# Side-chain changes in a minibinder for GldC

The target is the gliding motility protein GldC.

Target sequence: MSEKQTNIQFNVALDENQIPSTITWKASDNDETGACDAAFLTIWDSNEKNTLRIDLWTKDMTIDDMKIFFHQMMLSMSDTYKRATGDEAVSKDMKEFAFAMGEKMEILKKGED

Starting binder sequence: NLRADASAGNGSLEEIHRELLALPDRRLTRINDSKDGRWQVEVVWELAKDNELLTLTATITQL

Computed backbone of the complex, before any changes:
């Protein structure tokens, strides 16, 4: 069978304490490249029925940006859950929780003046 | 205020780095197939000889 594949490669430069200093990536489709301060991968291992996570971030990732990143992920996961399962009721609860957490994280306000 | 943290069900970045140092080719491969046989995900970790560059490659193959 002819396989169709795509990949994304992350190159993580480490400082002397093995802390990520830069993260660059390359996607095989269209040869796109970029840089980022955080990359989280979540992989379902169907054999072990276990979630494998790879969480990378650089020393340039601020606490405020990390909070925003988590909040945006929570919102996105609620939508993904609905699309994957059709469970609108739980998706709504997830979304409401994400908004509540955004308020607790103090990231939903406009401007920083 | 940098944090490297372990994912659920797997080791921290520090543990992966240590494991790669112990491997003769400095390369760790993990392959996962979907139950329906339609997809394969290959995750490859590789540590450069100078110990300063860690490469993570996720390859998704439609079978």
């Amino acid at each position: 069978m002819s396989e169709k594949q795509t990949n994304i490669q992350f190159n993580v430069a480490l400082d002397e304490n093995q802390i990520p200093s830069t993260i660059t990536w390359k996607a095989s489709d269209n040869d796109e490249t970029g840089a980022c301060d955080a990359a989280f991968l979540t992989i379902w291992d169907s054999n072990e029925k276990n979630t494998l996570r790879i969480d990378l971030w650089t020393k340039d990732m601020t606490i405020d940006d990390m909070k925003i990143f988590f909040h945006q992920m929570m919102l996105s996961m609620s939508d993904t859950y609905k699309r994957a399962t059709g469970d609108e009721a739980v998706s709504k609860d997830m979304k409401e929780f994400a908004f509540a957490m955004g308020e607790k994280m103090e990231i939903l306000k406009k401007g920083e003046d | 205020n940098l944090r490297a943290d372990a994912s659920a069900g797997n080791g921290s970045l520090e543990e992966i780095h240590r494991e790669l140092l112990a491997l003769p080719d400095r390369r760790l491969t993990r392959i996962n197939d979907s139950k329906d046989g339609r997809w394969q995900v290959e995750v490859v970790w590789e540590l450069a000889k100078d110990n300063e560059l860690l490469t993570l490659t996720a390859t998704i193959t439609q079978l």

Every structure and outcome here is a computed prediction, plausible but unverified by measurement.

## Round 1: p.Ala4Val + p.Asp5Ile

Against the starting design, the p.Ala4Val + p.Asp5Ile variant roughly ties on predicted affinity. Both changes put branched, hydrophobic side chains into the binder's N-terminal loop, and one removes a negative charge. Neither design can be placed reliably on the target, so there are no contacts to compare. The start remains the current lead.

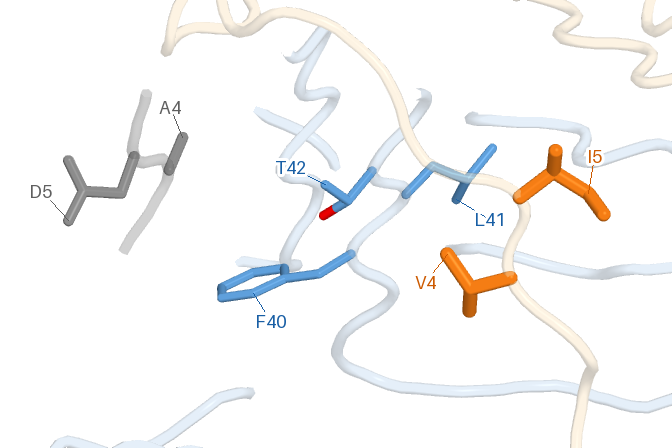
The p.Ala4Val + p.Asp5Ile site, with the old binder overlaid on the new pose, old side chains gray, new ones orange, and target Phe40, Leu41 and Thr42 blue. Here and below, any dashes link polar atoms that lie close in one sampled model; some don't hold up in repeat predictions, and the text doesn't count them.

## Round 2: p.Ala58Val

With p.Ala58Val in place, the binder is predicted to bind the target better. A credible pose now appears, in which Val58, in the binder's third strand, makes a backbone hydrogen bond with target Ile8. Alanine has the same backbone groups, so the benefit may come from valine's stronger preference for strand geometry. This variant becomes the current lead.

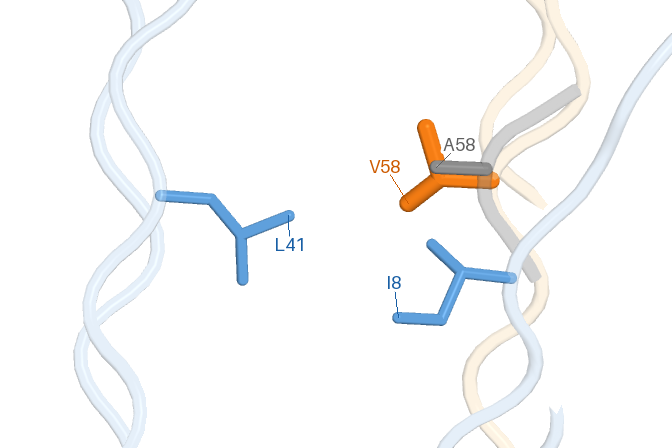
The p.Ala58Val change beside target Ile8 and Leu41.

## Round 3: p.Gly9Ser

If p.Gly9Ser is made, modelled binding is essentially untouched. Binder Gly9, in the N-terminal loop, only grazes target Leu52, and serine finds no lasting partner. There seems to be little here to lose, and the current lead keeps glycine.

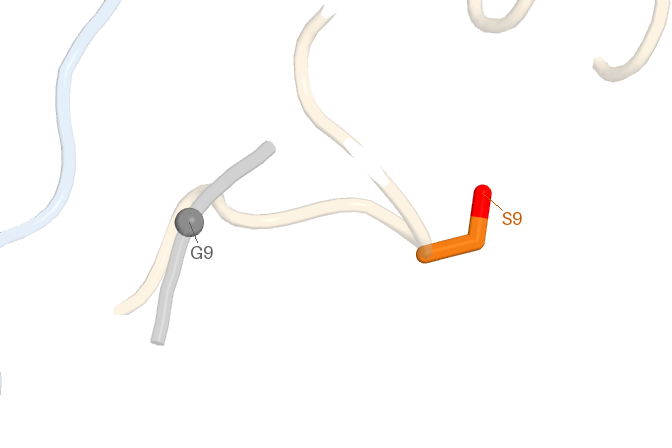
An overlay for p.Gly9Ser, with no target residue near enough to draw.

## Round 4: p.Glu52Trp

With p.Glu52Trp applied, predicted binding is greatly reduced. Binder Glu52, in the loop just before the third strand, hydrogen-bonds backbone to backbone with target Leu14. With tryptophan, the binder no longer has a dependable pose. Perhaps the bulky indole cannot be accommodated where the two backbones meet. The change is dropped.

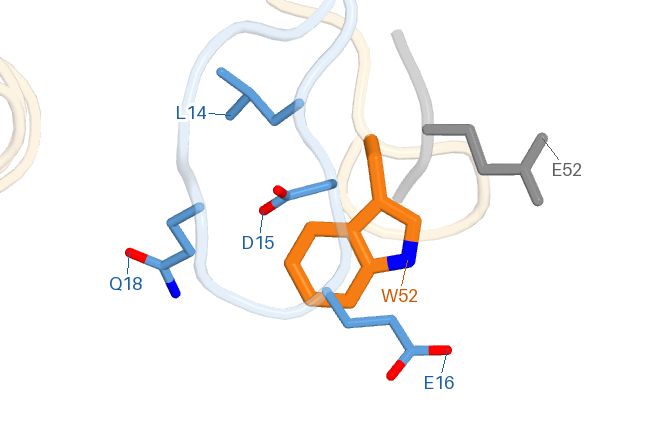
The p.Glu52Trp change with target Leu14, Asp15, Glu16 and Gln18.

## Round 5: p.Asp5Gln

If p.Asp5Gln is applied, binding is expected to stay flat. Binder Asp5 merely brushes target Arg53, whereas glutamine rests against target Trp57 and forms a backbone hydrogen bond with it. Binder Leu2 and Arg30 also gain contacts with target Met66 and Leu52, respectively. The added contacts do not explain the tie, and aspartate stays.

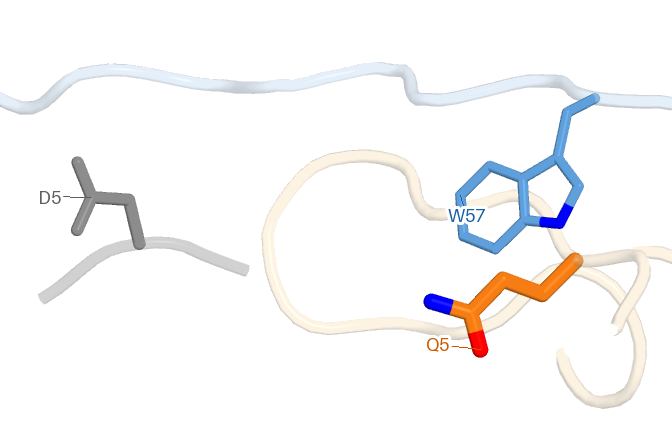
An overlay for p.Asp5Gln beside target Trp57.

## Round 6: p.Gly9Ala

Against the current lead, the p.Gly9Ala variant about ties on computed affinity. This loop position trades a faint contact with target Leu52 for packing against target Trp57, and binder Gln62 now meets target Lys4. Glycine, serine and alanine fare alike, suggesting that the choice among small residues matters little here. Glycine is retained.

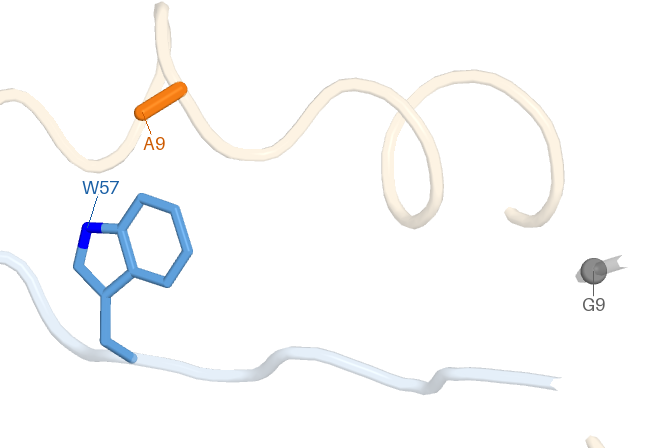
An overlay for p.Gly9Ala beside target Trp57.

## Round 7: p.Glu52Ser

With p.Glu52Ser in place, the binder is modelled as binding better. The backbone hydrogen bond to target Leu14 persists. Elsewhere, binder Val41 settles against target Ile43 and binder Leu53 against target Val12, while binder Lys35 loses a backbone hydrogen bond to target Ser46.

Read alongside tryptophan, this suggests that a small side chain lets the neighboring strand sit more comfortably, although removing the charge could also contribute. Ser52 is carried forward.

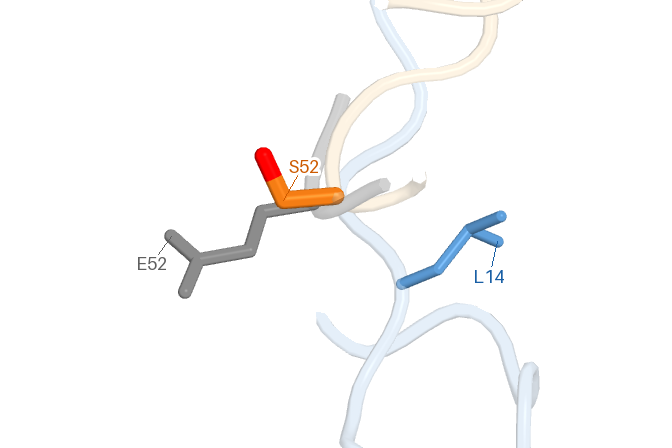
The p.Glu52Ser change beside target Leu14.

## Round 8: p.Asn32Phe

If p.Asn32Phe is made, predicted binding is improved. Asn32, in the binder's first strand, lies against target Asp45. Phenylalanine keeps that contact and also reaches target Ile43 and Leu52. Its ring probably shields these hydrophobic side chains from water as a short, polar amide cannot. Phe32 joins the current lead.

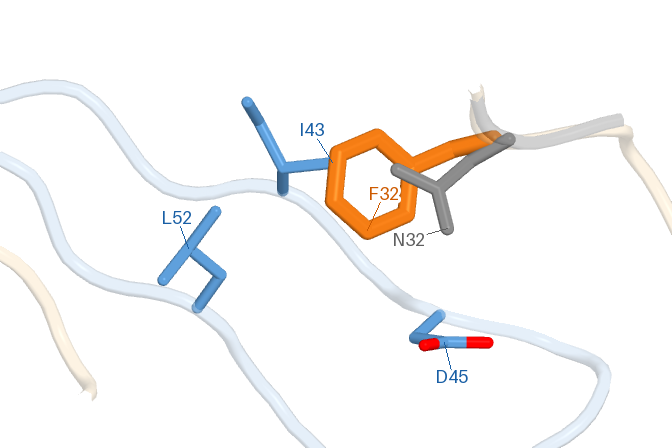
The p.Asn32Phe change with target Ile43, Asp45 and Leu52.

## Round 9: p.Ala8Lys + p.Asn10Leu

With p.Ala8Lys + p.Asn10Leu applied, computed binding is maintained. In the binder's loop, position 8 gives up glancing contacts with target Leu52, Arg53 and Ile54, while position 10, previously unengaged, begins to skim the first two. Packing also lapses between binder Leu54 and target Leu14, and between binder Val58 and target Leu41. These losses carry no evident net cost, and neither change is kept.

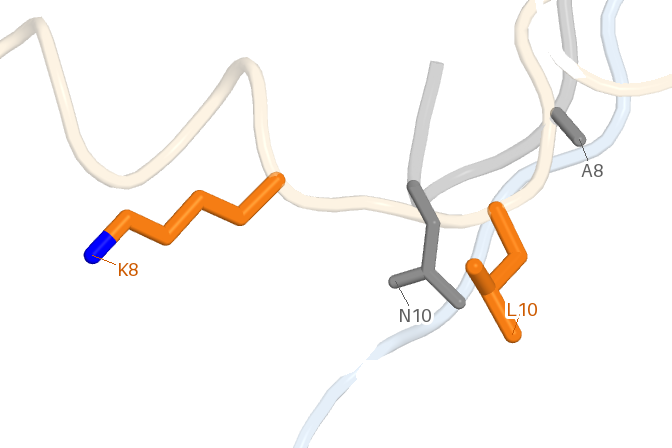
An overlay for p.Ala8Lys + p.Asn10Leu, with no target residue within drawing range.

## Round 10: p.Ser7Lys

If p.Ser7Lys is applied, binding is predicted to stay level. Ser7, in the binder's loop, shares a backbone hydrogen bond with target Asp55. Lysine loses it and only brushes target Trp57. A bond from a flexible loop may be worth little, because holding the loop still has its own cost. Serine stays.

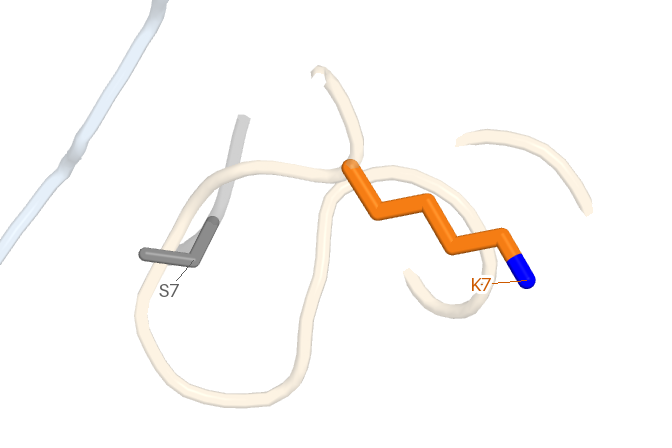
An overlay for p.Ser7Lys, with no target residue close enough to show.

## Round 11: p.Ser7Asp

Against the current lead, the p.Ser7Asp variant comes out about even on modelled affinity. Aspartate likewise exchanges the backbone bond with target Asp55 for a light touch on target Trp57. Opposite charges give the same outcome, so charge at this binder position appears unimportant. The change is set aside.

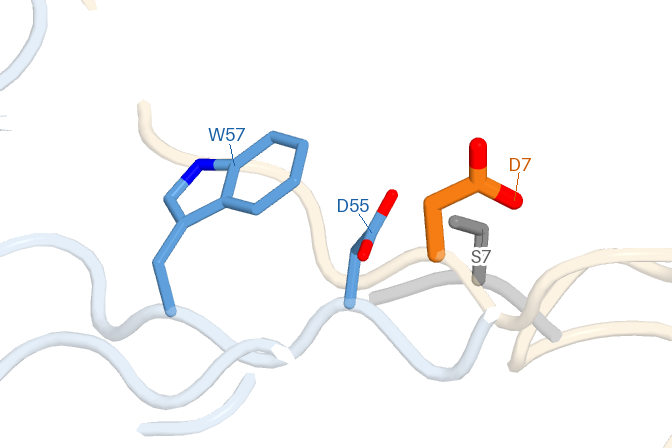
The p.Ser7Asp change with target Asp55 and Trp57.

## Round 12: p.Ala6Tyr + p.Ile60Leu

With p.Ala6Tyr + p.Ile60Leu in place, the binder is expected to bind about the same. In its loop, Ala6 grazes target Asp55 and Leu56, whereas tyrosine leans on target Trp57. In its third strand, Leu60 preserves isoleucine's backbone hydrogen bond with target Thr6 and adds packing there. The two changes could be individually neutral or could offset each other. Neither is carried forward.

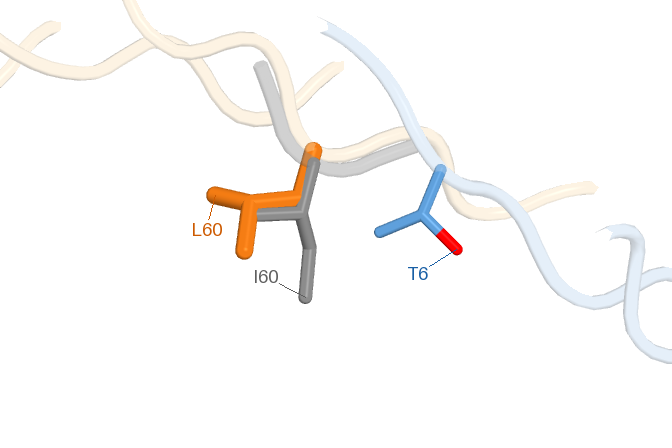
The p.Ile60Leu change beside target Thr6.

## Round 13: p.Leu13Tyr

If p.Leu13Tyr is made, computed binding is largely unaffected. Leu13, in the binder's first helix, sits against target Pro20. Tyrosine holds that contact and adds a hydrogen bond to the backbone of target Gln18. The new bond may simply replace one that each group already makes with water. The current lead keeps leucine.

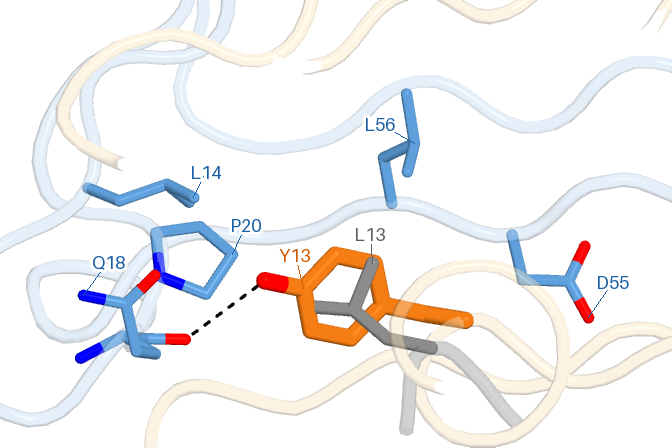
The p.Leu13Tyr change with target Leu14, Gln18, Pro20, Asp55 and Leu56.

## Round 14: p.Asp5Ile + p.Leu53Pro

With p.Asp5Ile + p.Leu53Pro applied, modelled binding is reduced. In the current lead, binder Asp5 now has packing and a backbone hydrogen bond with target Trp57, and isoleucine loses both. Leu53, in the binder's third strand, lies against target Asn11 and Val12, whereas proline only skims target Val12 and Ala13.

The binder also shifts. Its Trp45 comes away from target Leu56 and its Leu54 from target Leu14, while its Ser52 swaps backbone pairing with Leu14 for a side-chain bond to that backbone. Proline lacks an amide hydrogen and fits strands poorly, making it the likelier cause, but it is not tested alone. Both changes are dropped.

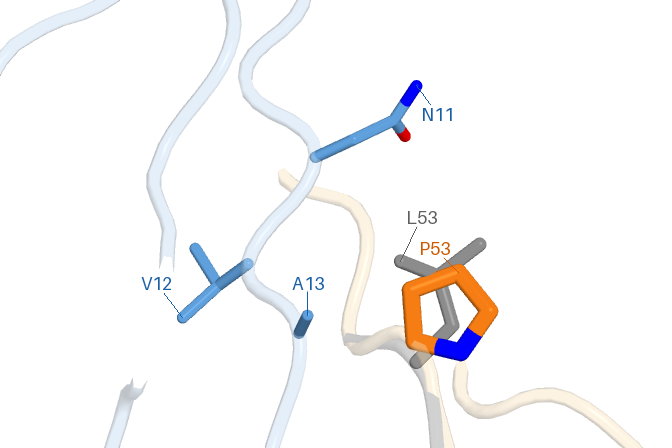
The p.Leu53Pro change with target Asn11, Val12 and Ala13.

## Round 15: p.Ala6Glu + p.Leu63Arg

If p.Ala6Glu + p.Leu63Arg is applied, binding is predicted to go up. Binder loop position 6 moves from brushing target Asp55 and Leu56 to brushing target Trp57. At the binder's C-terminus, arginine retains leucine's packing against target Glu3 and adds a salt bridge, while binder Val58 loses contact with target Leu41. The charge pair is a tempting explanation, but this round cannot separate the two changes. Both enter the current lead.

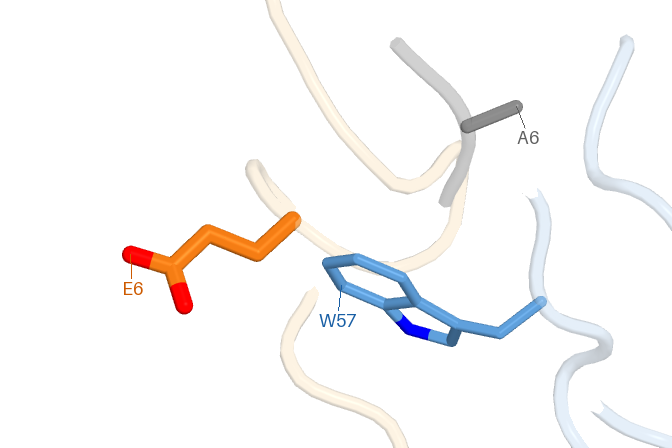
An overlay for p.Ala6Glu beside target Trp57.

## Round 16: p.Phe32Lys

Against the current lead, the p.Phe32Lys variant loses on predicted affinity. Lysine stays against target Asp45 and forms a salt bridge with it, but abandons target Ile43 and Leu52. Binder Asp33 gains a backbone hydrogen bond to target Asn47. Phenylalanine has now outperformed both asparagine and lysine, which suggests that covering the hydrophobic patch matters more than matching the adjacent charge. Phe32 stays.

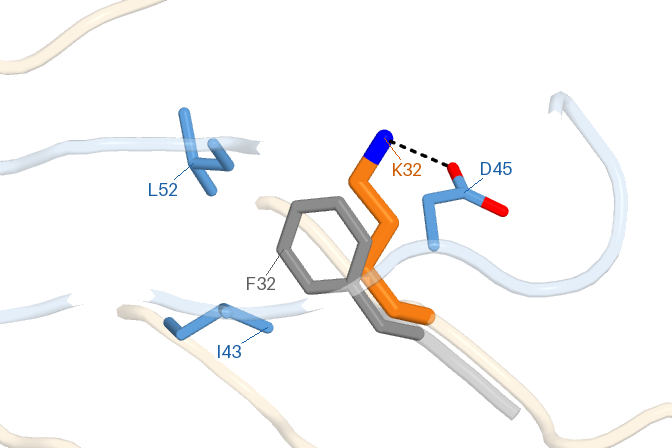
The p.Phe32Lys change with target Ile43, Asp45 and Leu52.

## Round 17: p.Arg63Tyr

With p.Arg63Tyr in place, the binder is predicted to bind much as before. The terminal tyrosine still rests on target Glu3 but cannot form arginine's salt bridge. This weakens the case that the bridge alone explains round 15. Arginine is retained.

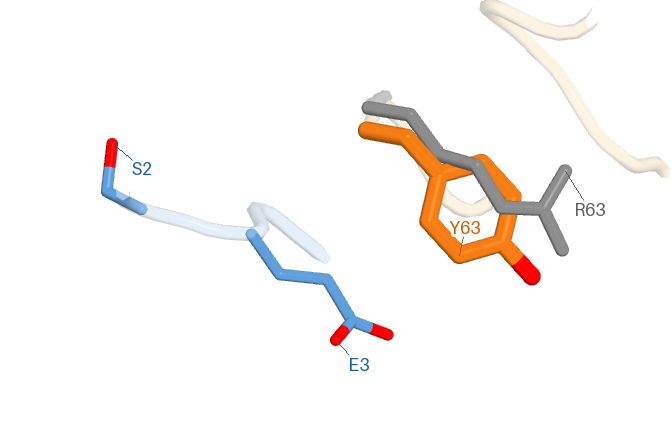
The p.Arg63Tyr change with target Ser2 and Glu3.

## Round 18: p.Ala8Leu

If p.Ala8Leu is made, modelled binding is about unchanged. Binder Ala8 scarcely reaches target Asp55, while leucine gains packing and a backbone hydrogen bond with target Trp57. As at binder positions 5 and 9, reaching this tryptophan from the loop brings no clear reward. Alanine stays.

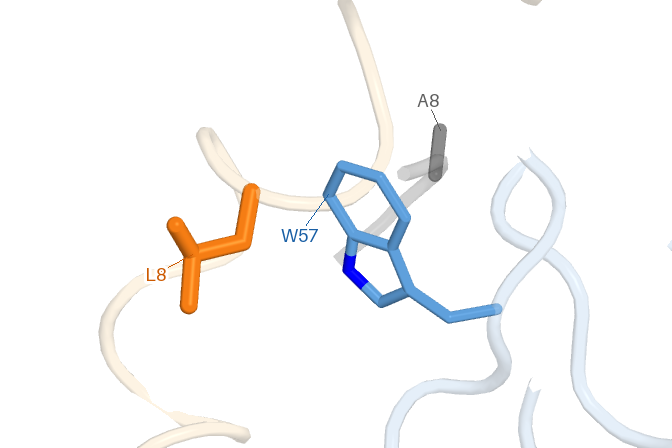
An overlay for p.Ala8Leu beside target Trp57.

## Round 19: p.Arg63Lys

With p.Arg63Lys applied, expected binding is maintained. Lysine keeps the positive charge at the binder's end, yet loses both the packing and the salt bridge with target Glu3. That contact therefore looks dispensable, and the contacts leave the gain in round 15 unexplained. The current lead keeps arginine.

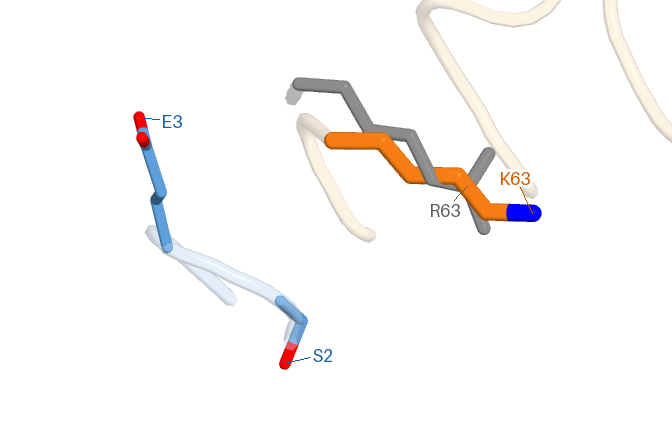
The p.Arg63Lys change with target Ser2 and Glu3.

## The resulting design

The best design overall is the one from round 15, carrying p.Ala6Glu + p.Asn32Phe + p.Glu52Ser + p.Ala58Val + p.Leu63Arg. It is predicted to bind far better than the start, and its interface is modelled with confidence.

Final binder sequence: NLRADESAGNGSLEEIHRELLALPDRRLTRIFDSKDGRWQVEVVWELAKDNSLLTLTVTITQR

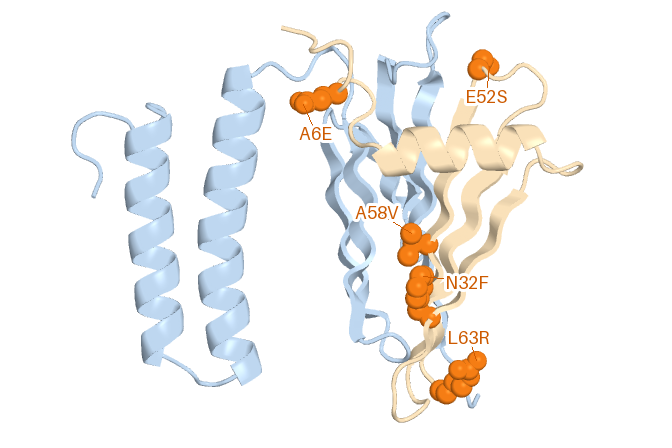
The whole complex, with the target pale blue, the binder pale orange, and side chains that differ from the start as orange spheres.

## What GldC wants from a binder

The predictions favor a binder that pairs a strand with the target's N-terminal strand. Binder Ser52, Leu54, Leu56, Val58, Ile60 and Gln62 make backbone hydrogen bonds with target Leu14, Val12, Phe10, Ile8, Thr6 and Lys4, respectively. Between them, binder Thr55, Thr57 and Thr61 hydrogen-bond to target Asn11, Gln9 and Gln5. The preferred choices are a strand-forming valine at binder position 58 and a small serine at 52.

Beside this pairing, the predictions favor hydrophobic cover, particularly binder Phe32 over target Ile43 and Leu52. Binder Trp45, never varied, covers target Ile54 and Leu56, and either leucine or tyrosine at binder position 13 serves against target Pro20.

On the binder, they argue against bulk at 52, polar or charged replacements for Phe32 and, less certainly, proline at 53. They show little return from extra loop contacts with target Trp57 or from preserving the salt bridge to target Glu3.